Engineer: The target is a SnoaL-like domain-containing protein from Paracoccaceae: MDTFSNLADARQVQEQTFLFTEDGVVETWFGETALPPLRGRKAIEDSWTPFLATFDTVYHVNGQFTAEIDGDTATATHDCTVELIGEPEGAKTRNSNGVIYSDSYLRVNGEWLIAKRVARFIWRDVHPFIAA

The starting nanobody, numbered sequentially, is: QVQLVESGGGLVQPRGSLRLSCAASGFTSDIELMSWYRQAPGKEREMVSTIVTGMGFKNYSDSVKGRFTISRDNAKNTVYLHMNSLKPEDTAVYYCNAESKSENPWGQGTQVTVSS

Here is the predicted structure of the unmutated complex.
Amino acid sequence: MDTFSNLADARQVQEQTFLFTEDGVVETWFGETALPPLRGRKAIEDSWTPFLATFDTVYHVNGQFTAEIDGDTATATHDCTVELIGEPEGAKTRNSNGVIYSDSYLRVNGEWLIAKRVARFIWRDVHPFIAA
Amino acid sequence: QVQLVESGGGLVQPRGSLRLSCAASGFTSDIELMSWYRQAPGKEREMVSTIVTGMGFKNYSDSVKGRFTISRDNAKNTVYLHMNSLKPEDTAVYYCNAESKSENPWGQGTQVTVSS
């Protein structure tokens, strides 16, 4: 959990993908709209690498976490606040986001890997971040 | 009045390029997503590309990855679709969609025709 956020904050995207199973899936939702799912480590890396590169600061704060384990499978829900500061659209902004993750896990070689992550953006707040 | 106005469609030769624009106005809530969809004759409307406003997260359908680029001008509340390496199968009416907490309108569409 905290490992995922630390890697994201450091923009170590390739390392983040190894927290997923090789065919791991990420779905992202804004309201009732789902973005096209990212299927597999390469799709995740190709999507997140240029995205995170647009920010000077990526900062995650992890919140509540609940999990249920059933043998070699598990499910979890956890809250995360994500701060993104940079120029993703050409102007310096601070993007504050409340996200809830609903995760499915598989145990592979003694390690829990994310098989599917559903990220739901609950609230978003965008402000100009102007040095002048 | 909530409005999405597309422009930039037209007739183009294969391997050519076009830039579509969609200007948004009249929204009462902040726009969260802006998207391009397309519909070819006899087919269902399909997603082409989406950009998450503010953070700039971009998605593309597999059929256009590497050829099309979505971008947004935050100051003008306008989204663009830069279409390169056009193919006859890209022929369709291209629709703009924008989603806020309160509104989810569609534009009227702009025709793109790639001659063979």

Analyst: All structures and binding effects here are computed predictions, not experimental measurements.

Engineer: What happens with L33I in the binder's CDR1, plus T53F and M55I in CDR2?

Analyst: Computed binding goes down. Positions 33 and 53 keep their contacts. I55 reaches target L84, but loses methionine's contacts with target F121 and R124 and its backbone hydrogen bond to N95. A shorter, branched side chain may fit less well. The starting design remains the reference.

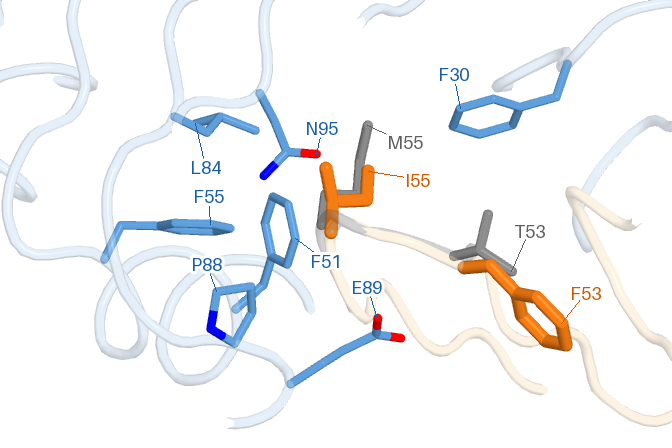
M55I and T53F near target F30, F51 and L84, with old side chains gray, new ones orange and target residues blue. Dashes in these pictures mark polar contacts in a single prediction; only those that persist from model to model count as bonds in the text.

Engineer: What about E32Y in CDR1, with G54N and G56F?

Analyst: Computed binding drops sharply, with no reliable pose. In the reference, G54's backbone hydrogen-bonds to target E89, and G56 grazes target F51, P88 and E89. Side chains at these glycines could crowd the loop.

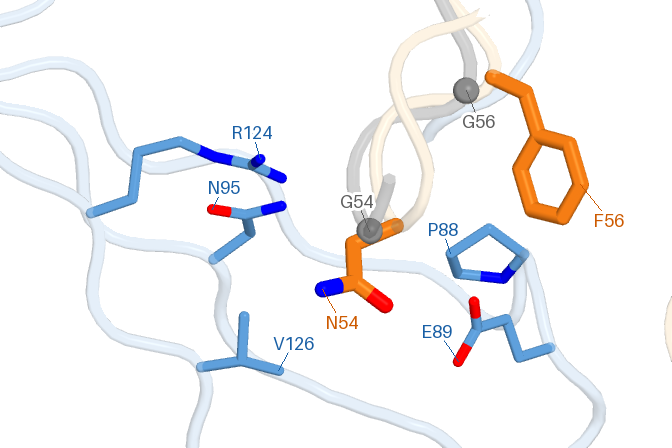
G54N and G56F near target P88, E89 and N95.

Engineer: And E32L, L33Q and N59D?

Analyst: Computed binding is about unchanged, so the reference stays. L32 and Q33 add hydrogen bonds to target R124, and Q33 also bonds to target F30's backbone. However, D59 in CDR2 loses target L35, and binder F57 loses target W48. Gains and losses may cancel.

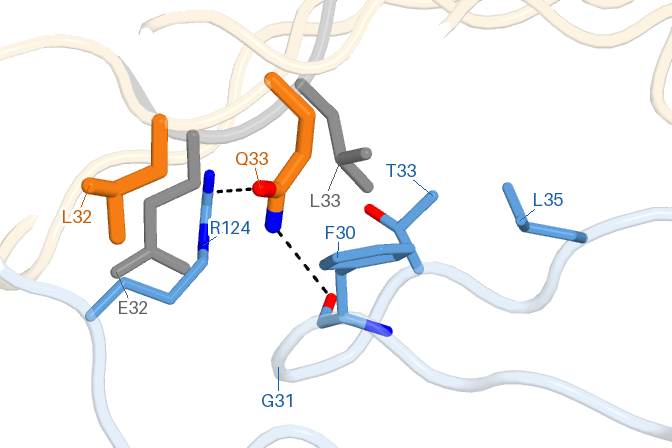
L33Q and E32L near target F30, T33 and R124.

Engineer: How do G54E and F57Y, both in CDR2, fare?

Analyst: This variant is expected to be a stronger binder and becomes the reference. Y57 keeps the ring contacts with target L35, W48 and F51, while its hydroxyl allows hydrogen bonds to S47 and W48. E54 retains the backbone bond and reaches target V126, though it puts a negative charge beside target E89. Either replacement could contribute.

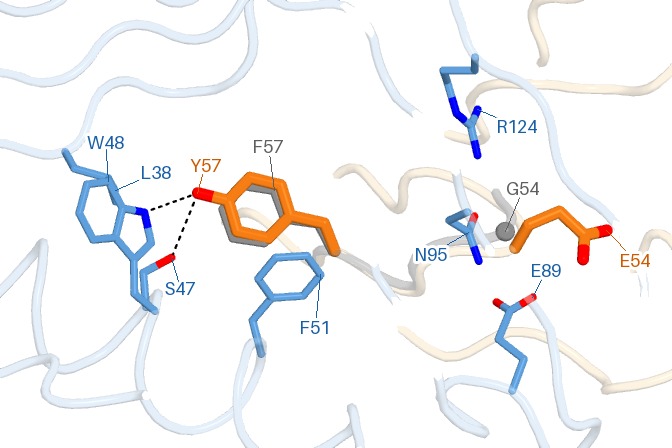
F57Y and G54E near target S47, W48 and E89.

Engineer: Suppose we combine E32S with Y57F.

Analyst: Computed binding falls steeply. S32 keeps glutamate's backbone bond to target R124, but F57 loses the hydrogen bond to target S47 and all contact with W48. That suggests the hydroxyl matters, although E32S may share responsibility.

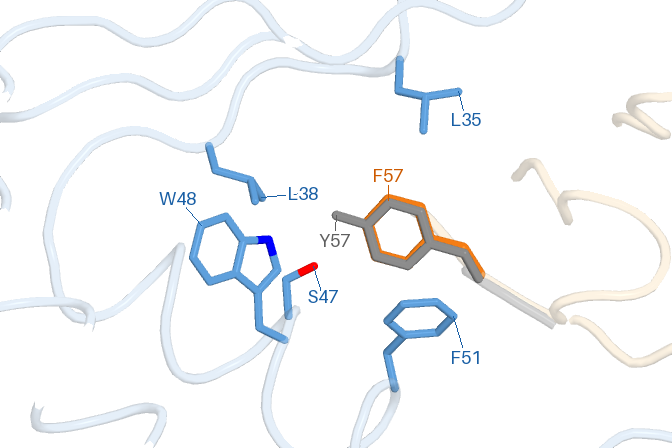
Y57F near target L35, S47 and W48.

Engineer: What about V52E, Y57A and K58R in CDR2?

Analyst: Expect a much weaker binder, whose placement is uncertain. Alanine removes Y57's ring and hydroxyl, while glutamate puts charge where V52 meets target F30. Both plausibly cost hydrophobic contact. K58 only brushes target S47 in the reference.

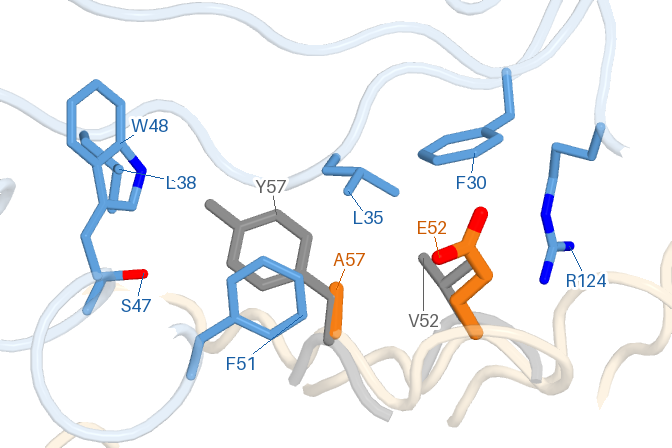
Y57A and V52E overlaid on the reference pose, near target F30, W48 and F51.

Engineer: And L33F with T53A?

Analyst: Computed binding goes down. F33 still meets target F30 and T33, and A53 keeps the backbone bond to target R124. The contacts don't explain the decline.

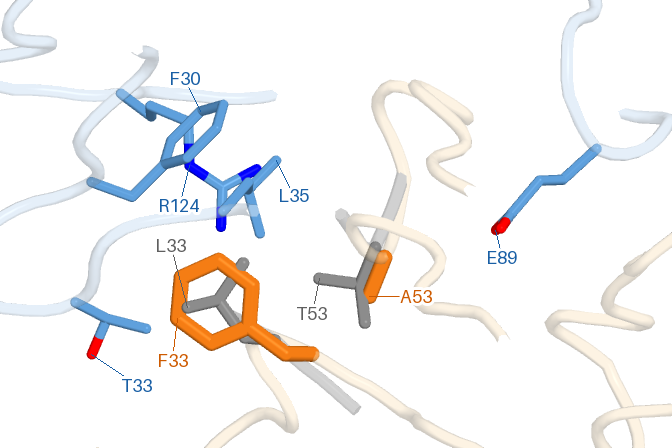
L33F and T53A near target F30, T33 and R124.

Engineer: What do T50N and Y57D in CDR2 do?

Analyst: They send computed binding far down, leaving no dependable pose. Both T50 and Y57 rest against target L35 in the reference. Asparagine and charged aspartate probably make poor partners for that greasy surface.

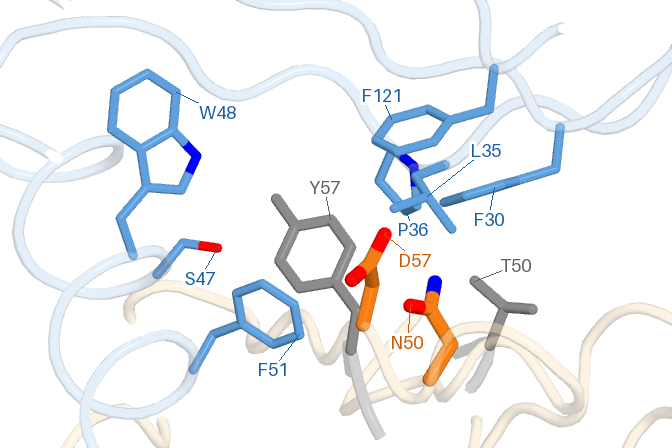
Y57D and T50N near target L35, W48 and F51.

Engineer: How about E54G with M55F?

Analyst: The variant is expected to be a weaker binder. G54 keeps the backbone bond to target E89 but gives up V126. Binder F55 keeps methionine's contacts and adds target F30, F55 and F121. Touching more residues need not mean fitting better.

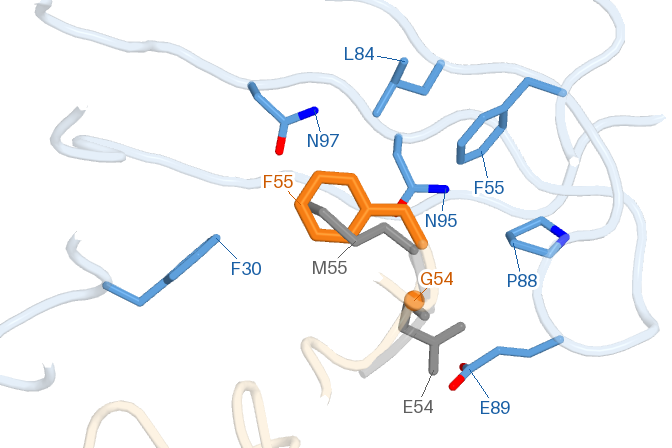
M55F and E54G near target F30, L84 and E89.

Engineer: And T50L, M55I and G56L together?

Analyst: Computed binding drops heavily, and the pose is unresolved. In the reference, M55 lies against target F51, L84 and R124, with G56 beside it and T50 against target L35. The replacements are all hydrophobic, so shape may be the problem.

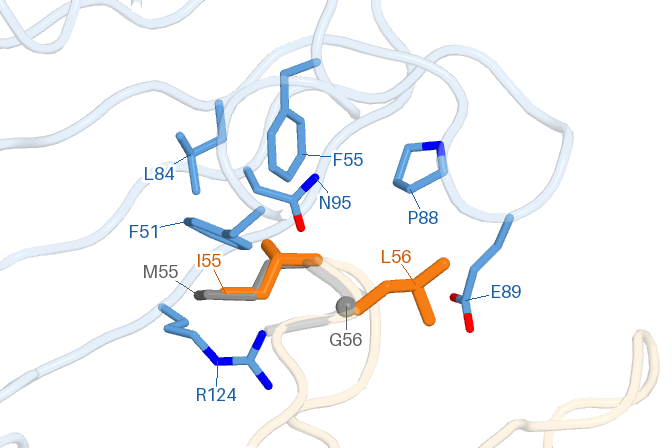
M55I and G56L near target F51, L84 and P88.

Engineer: What follows from V52L, G56N and Y57K?

Analyst: A much weaker binder is expected, with no trustworthy pose. Lysine substitutes a flexible, charged chain for the ring against target L35, W48 and F51. Enlarging V52 beside target F30, or G56, could add crowding.

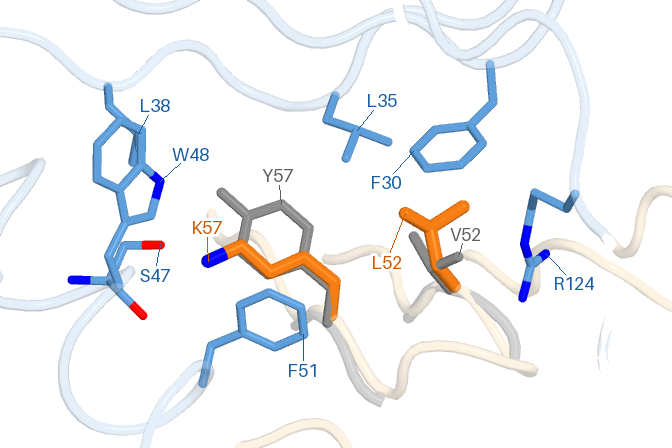
Y57K and V52L overlaid on the reference pose, near target F30, W48 and F51.

Engineer: What about M55F with E99K in CDR3?

Analyst: Computed binding goes down sharply, and no placement is convincing. E99 hydrogen-bonds to target T33 in the reference, and lysine reverses its charge. M55F retains a pose alongside E54G, so I suspect the lysine, without a clean comparison.

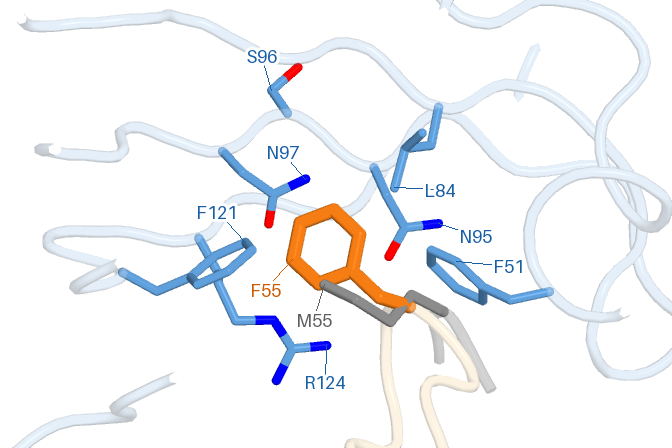
M55F overlaid on the reference pose, near target F51, L84 and F121.

Engineer: And V52Q with G56L?

Analyst: This is expected to be a far weaker binder, without a settled pose. Glutamine brings a polar amide to valine's spot against target F30. Leucine adds bulk near target P88 and E89, where the loop may need glycine's flexibility.

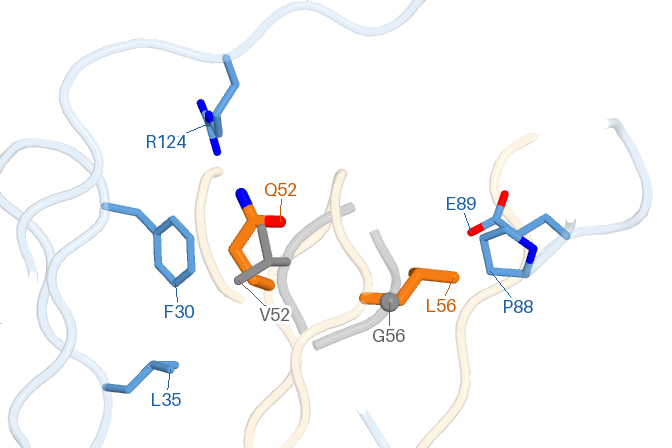
V52Q and G56L near target F30, P88 and E89.

Engineer: How do G56T, Y57R and K58R fare?

Analyst: Computed binding plunges, and the binder's position is unclear. Arginine can hydrogen-bond, but probably cannot reproduce tyrosine's fit against target W48 and F51. G56 also changes, so the causes are entangled.

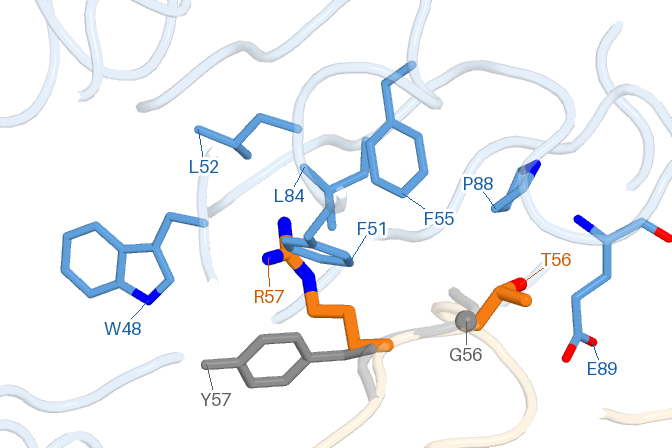
Y57R and G56T overlaid on the reference pose, near target W48, F51 and P88.

Engineer: What about I51S and K58Y in CDR2?

Analyst: Computed binding declines. S51 loses isoleucine's faint contact with target E89, and Y58 grazes E89 instead of S47. Binder framework residue R72 loses its salt bridge to E89, which new hydrogen bonds elsewhere may not offset.

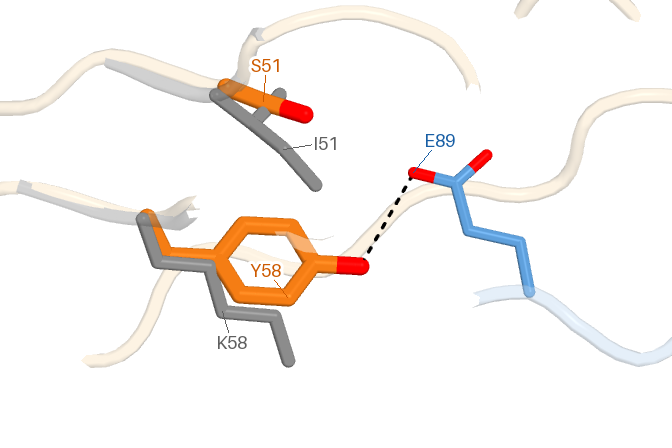
K58Y and I51S near target E89.

Engineer: And E54Q, N59A and E99L?

Analyst: This variant is expected to be a much stronger binder and becomes the reference. Q54 keeps the backbone bond to target E89 and the contact with V126, without the like charge. A59 still meets target L35 and P36. L99 trades the hydrogen bond to target T33 for contact with F30. Less repulsion and more hydrophobic contact plausibly help, even though Y57 loses target W48. No single replacement can take the credit.

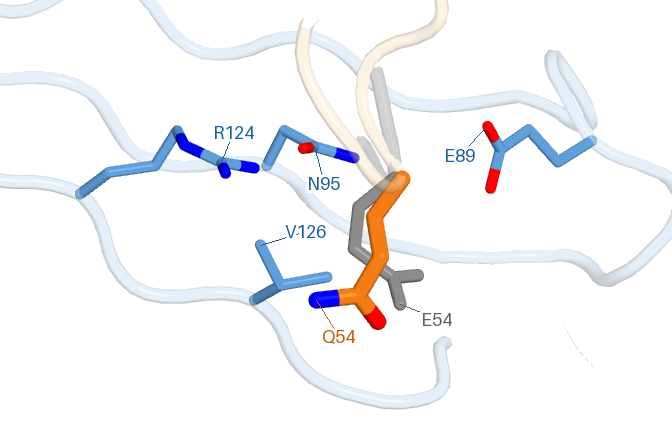
E54Q near target E89, N95 and V126.

Engineer: What happens with T53I and M55F?

Analyst: Computed binding falls a long way. Position 53 loses its backbone bond to target R124, and Q54 loses its bond to target E89. Binder F55 gains target F55 but loses F121. The larger side chains may displace the loop.

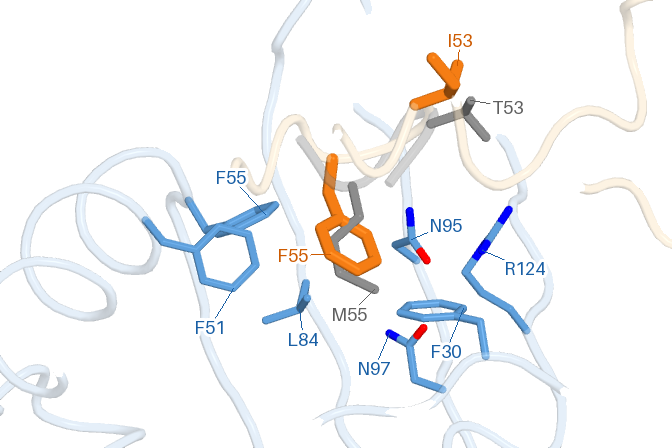
M55F and T53I near target F51, L84 and R124.

Engineer: And M55W with G56K?

Analyst: A far weaker binder is expected. W55 adds target F30 and F55 to methionine's contacts, and K56 rests against target P88. Yet binder T53 and Q54 lose their backbone bonds, and L33 loses target F30. Bulk again seems to unseat the loop.

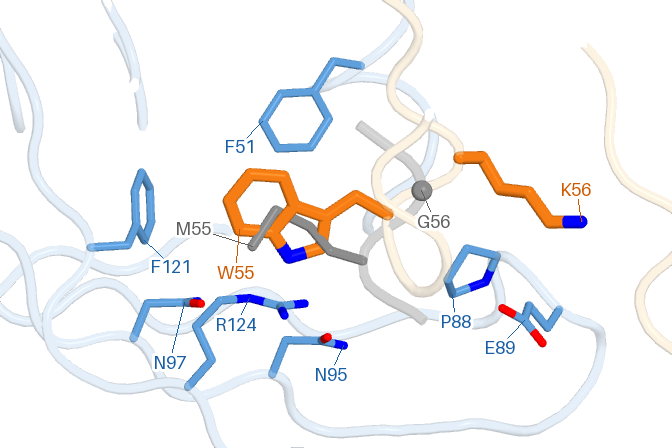
M55W and G56K near target F51, P88 and F121.

Engineer: Which design comes out best overall?

Analyst: The one carrying G54Q, F57Y, N59A and E99L relative to the start. It is expected to be a much stronger binder, and its interface is confidently predicted: QVQLVESGGGLVQPRGSLRLSCAASGFTSDIELMSWYRQAPGKEREMVSTIVTQMGYKAYSDSVKGRFTISRDNAKNTVYLHMNSLKPEDTAVYYCNALSKSENPWGQGTQVTVSS

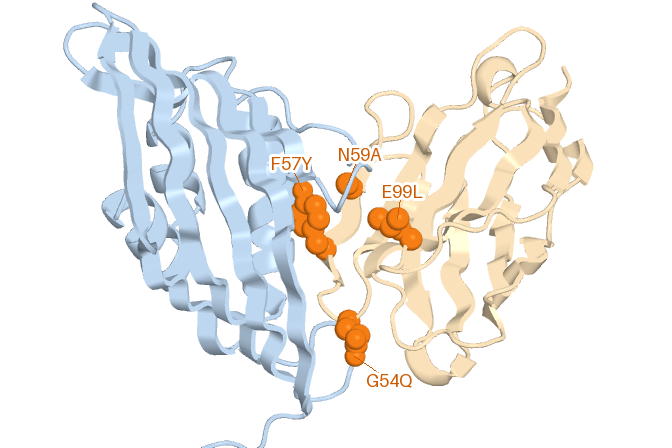
The final complex, with the target pale blue, the binder pale orange and changed side chains as orange spheres.

Engineer: What does this target want from a binder?

Analyst: The predictions favor an interface centered on CDR2, with the caveat that replacements always come in groups. They favor tyrosine at 57, against target L35 and F51 and bonded to S47, and flexible methionine at 55, against target F51, L84 and F121. Neutral Q54 and T53 supply backbone bonds to target E89 and R124, while R72 pairs with E89.

Binder L33, V52 and L99 give target F30 aliphatic partners, and M47, T50 and A59 cover the target's L35 and P36. The predictions argue against replacing G56, putting branched or aromatic side chains at 55, removing the ring at 57, or placing polar groups at 52. Extra contacts seem to offer little when the loop's backbone bonds are lost.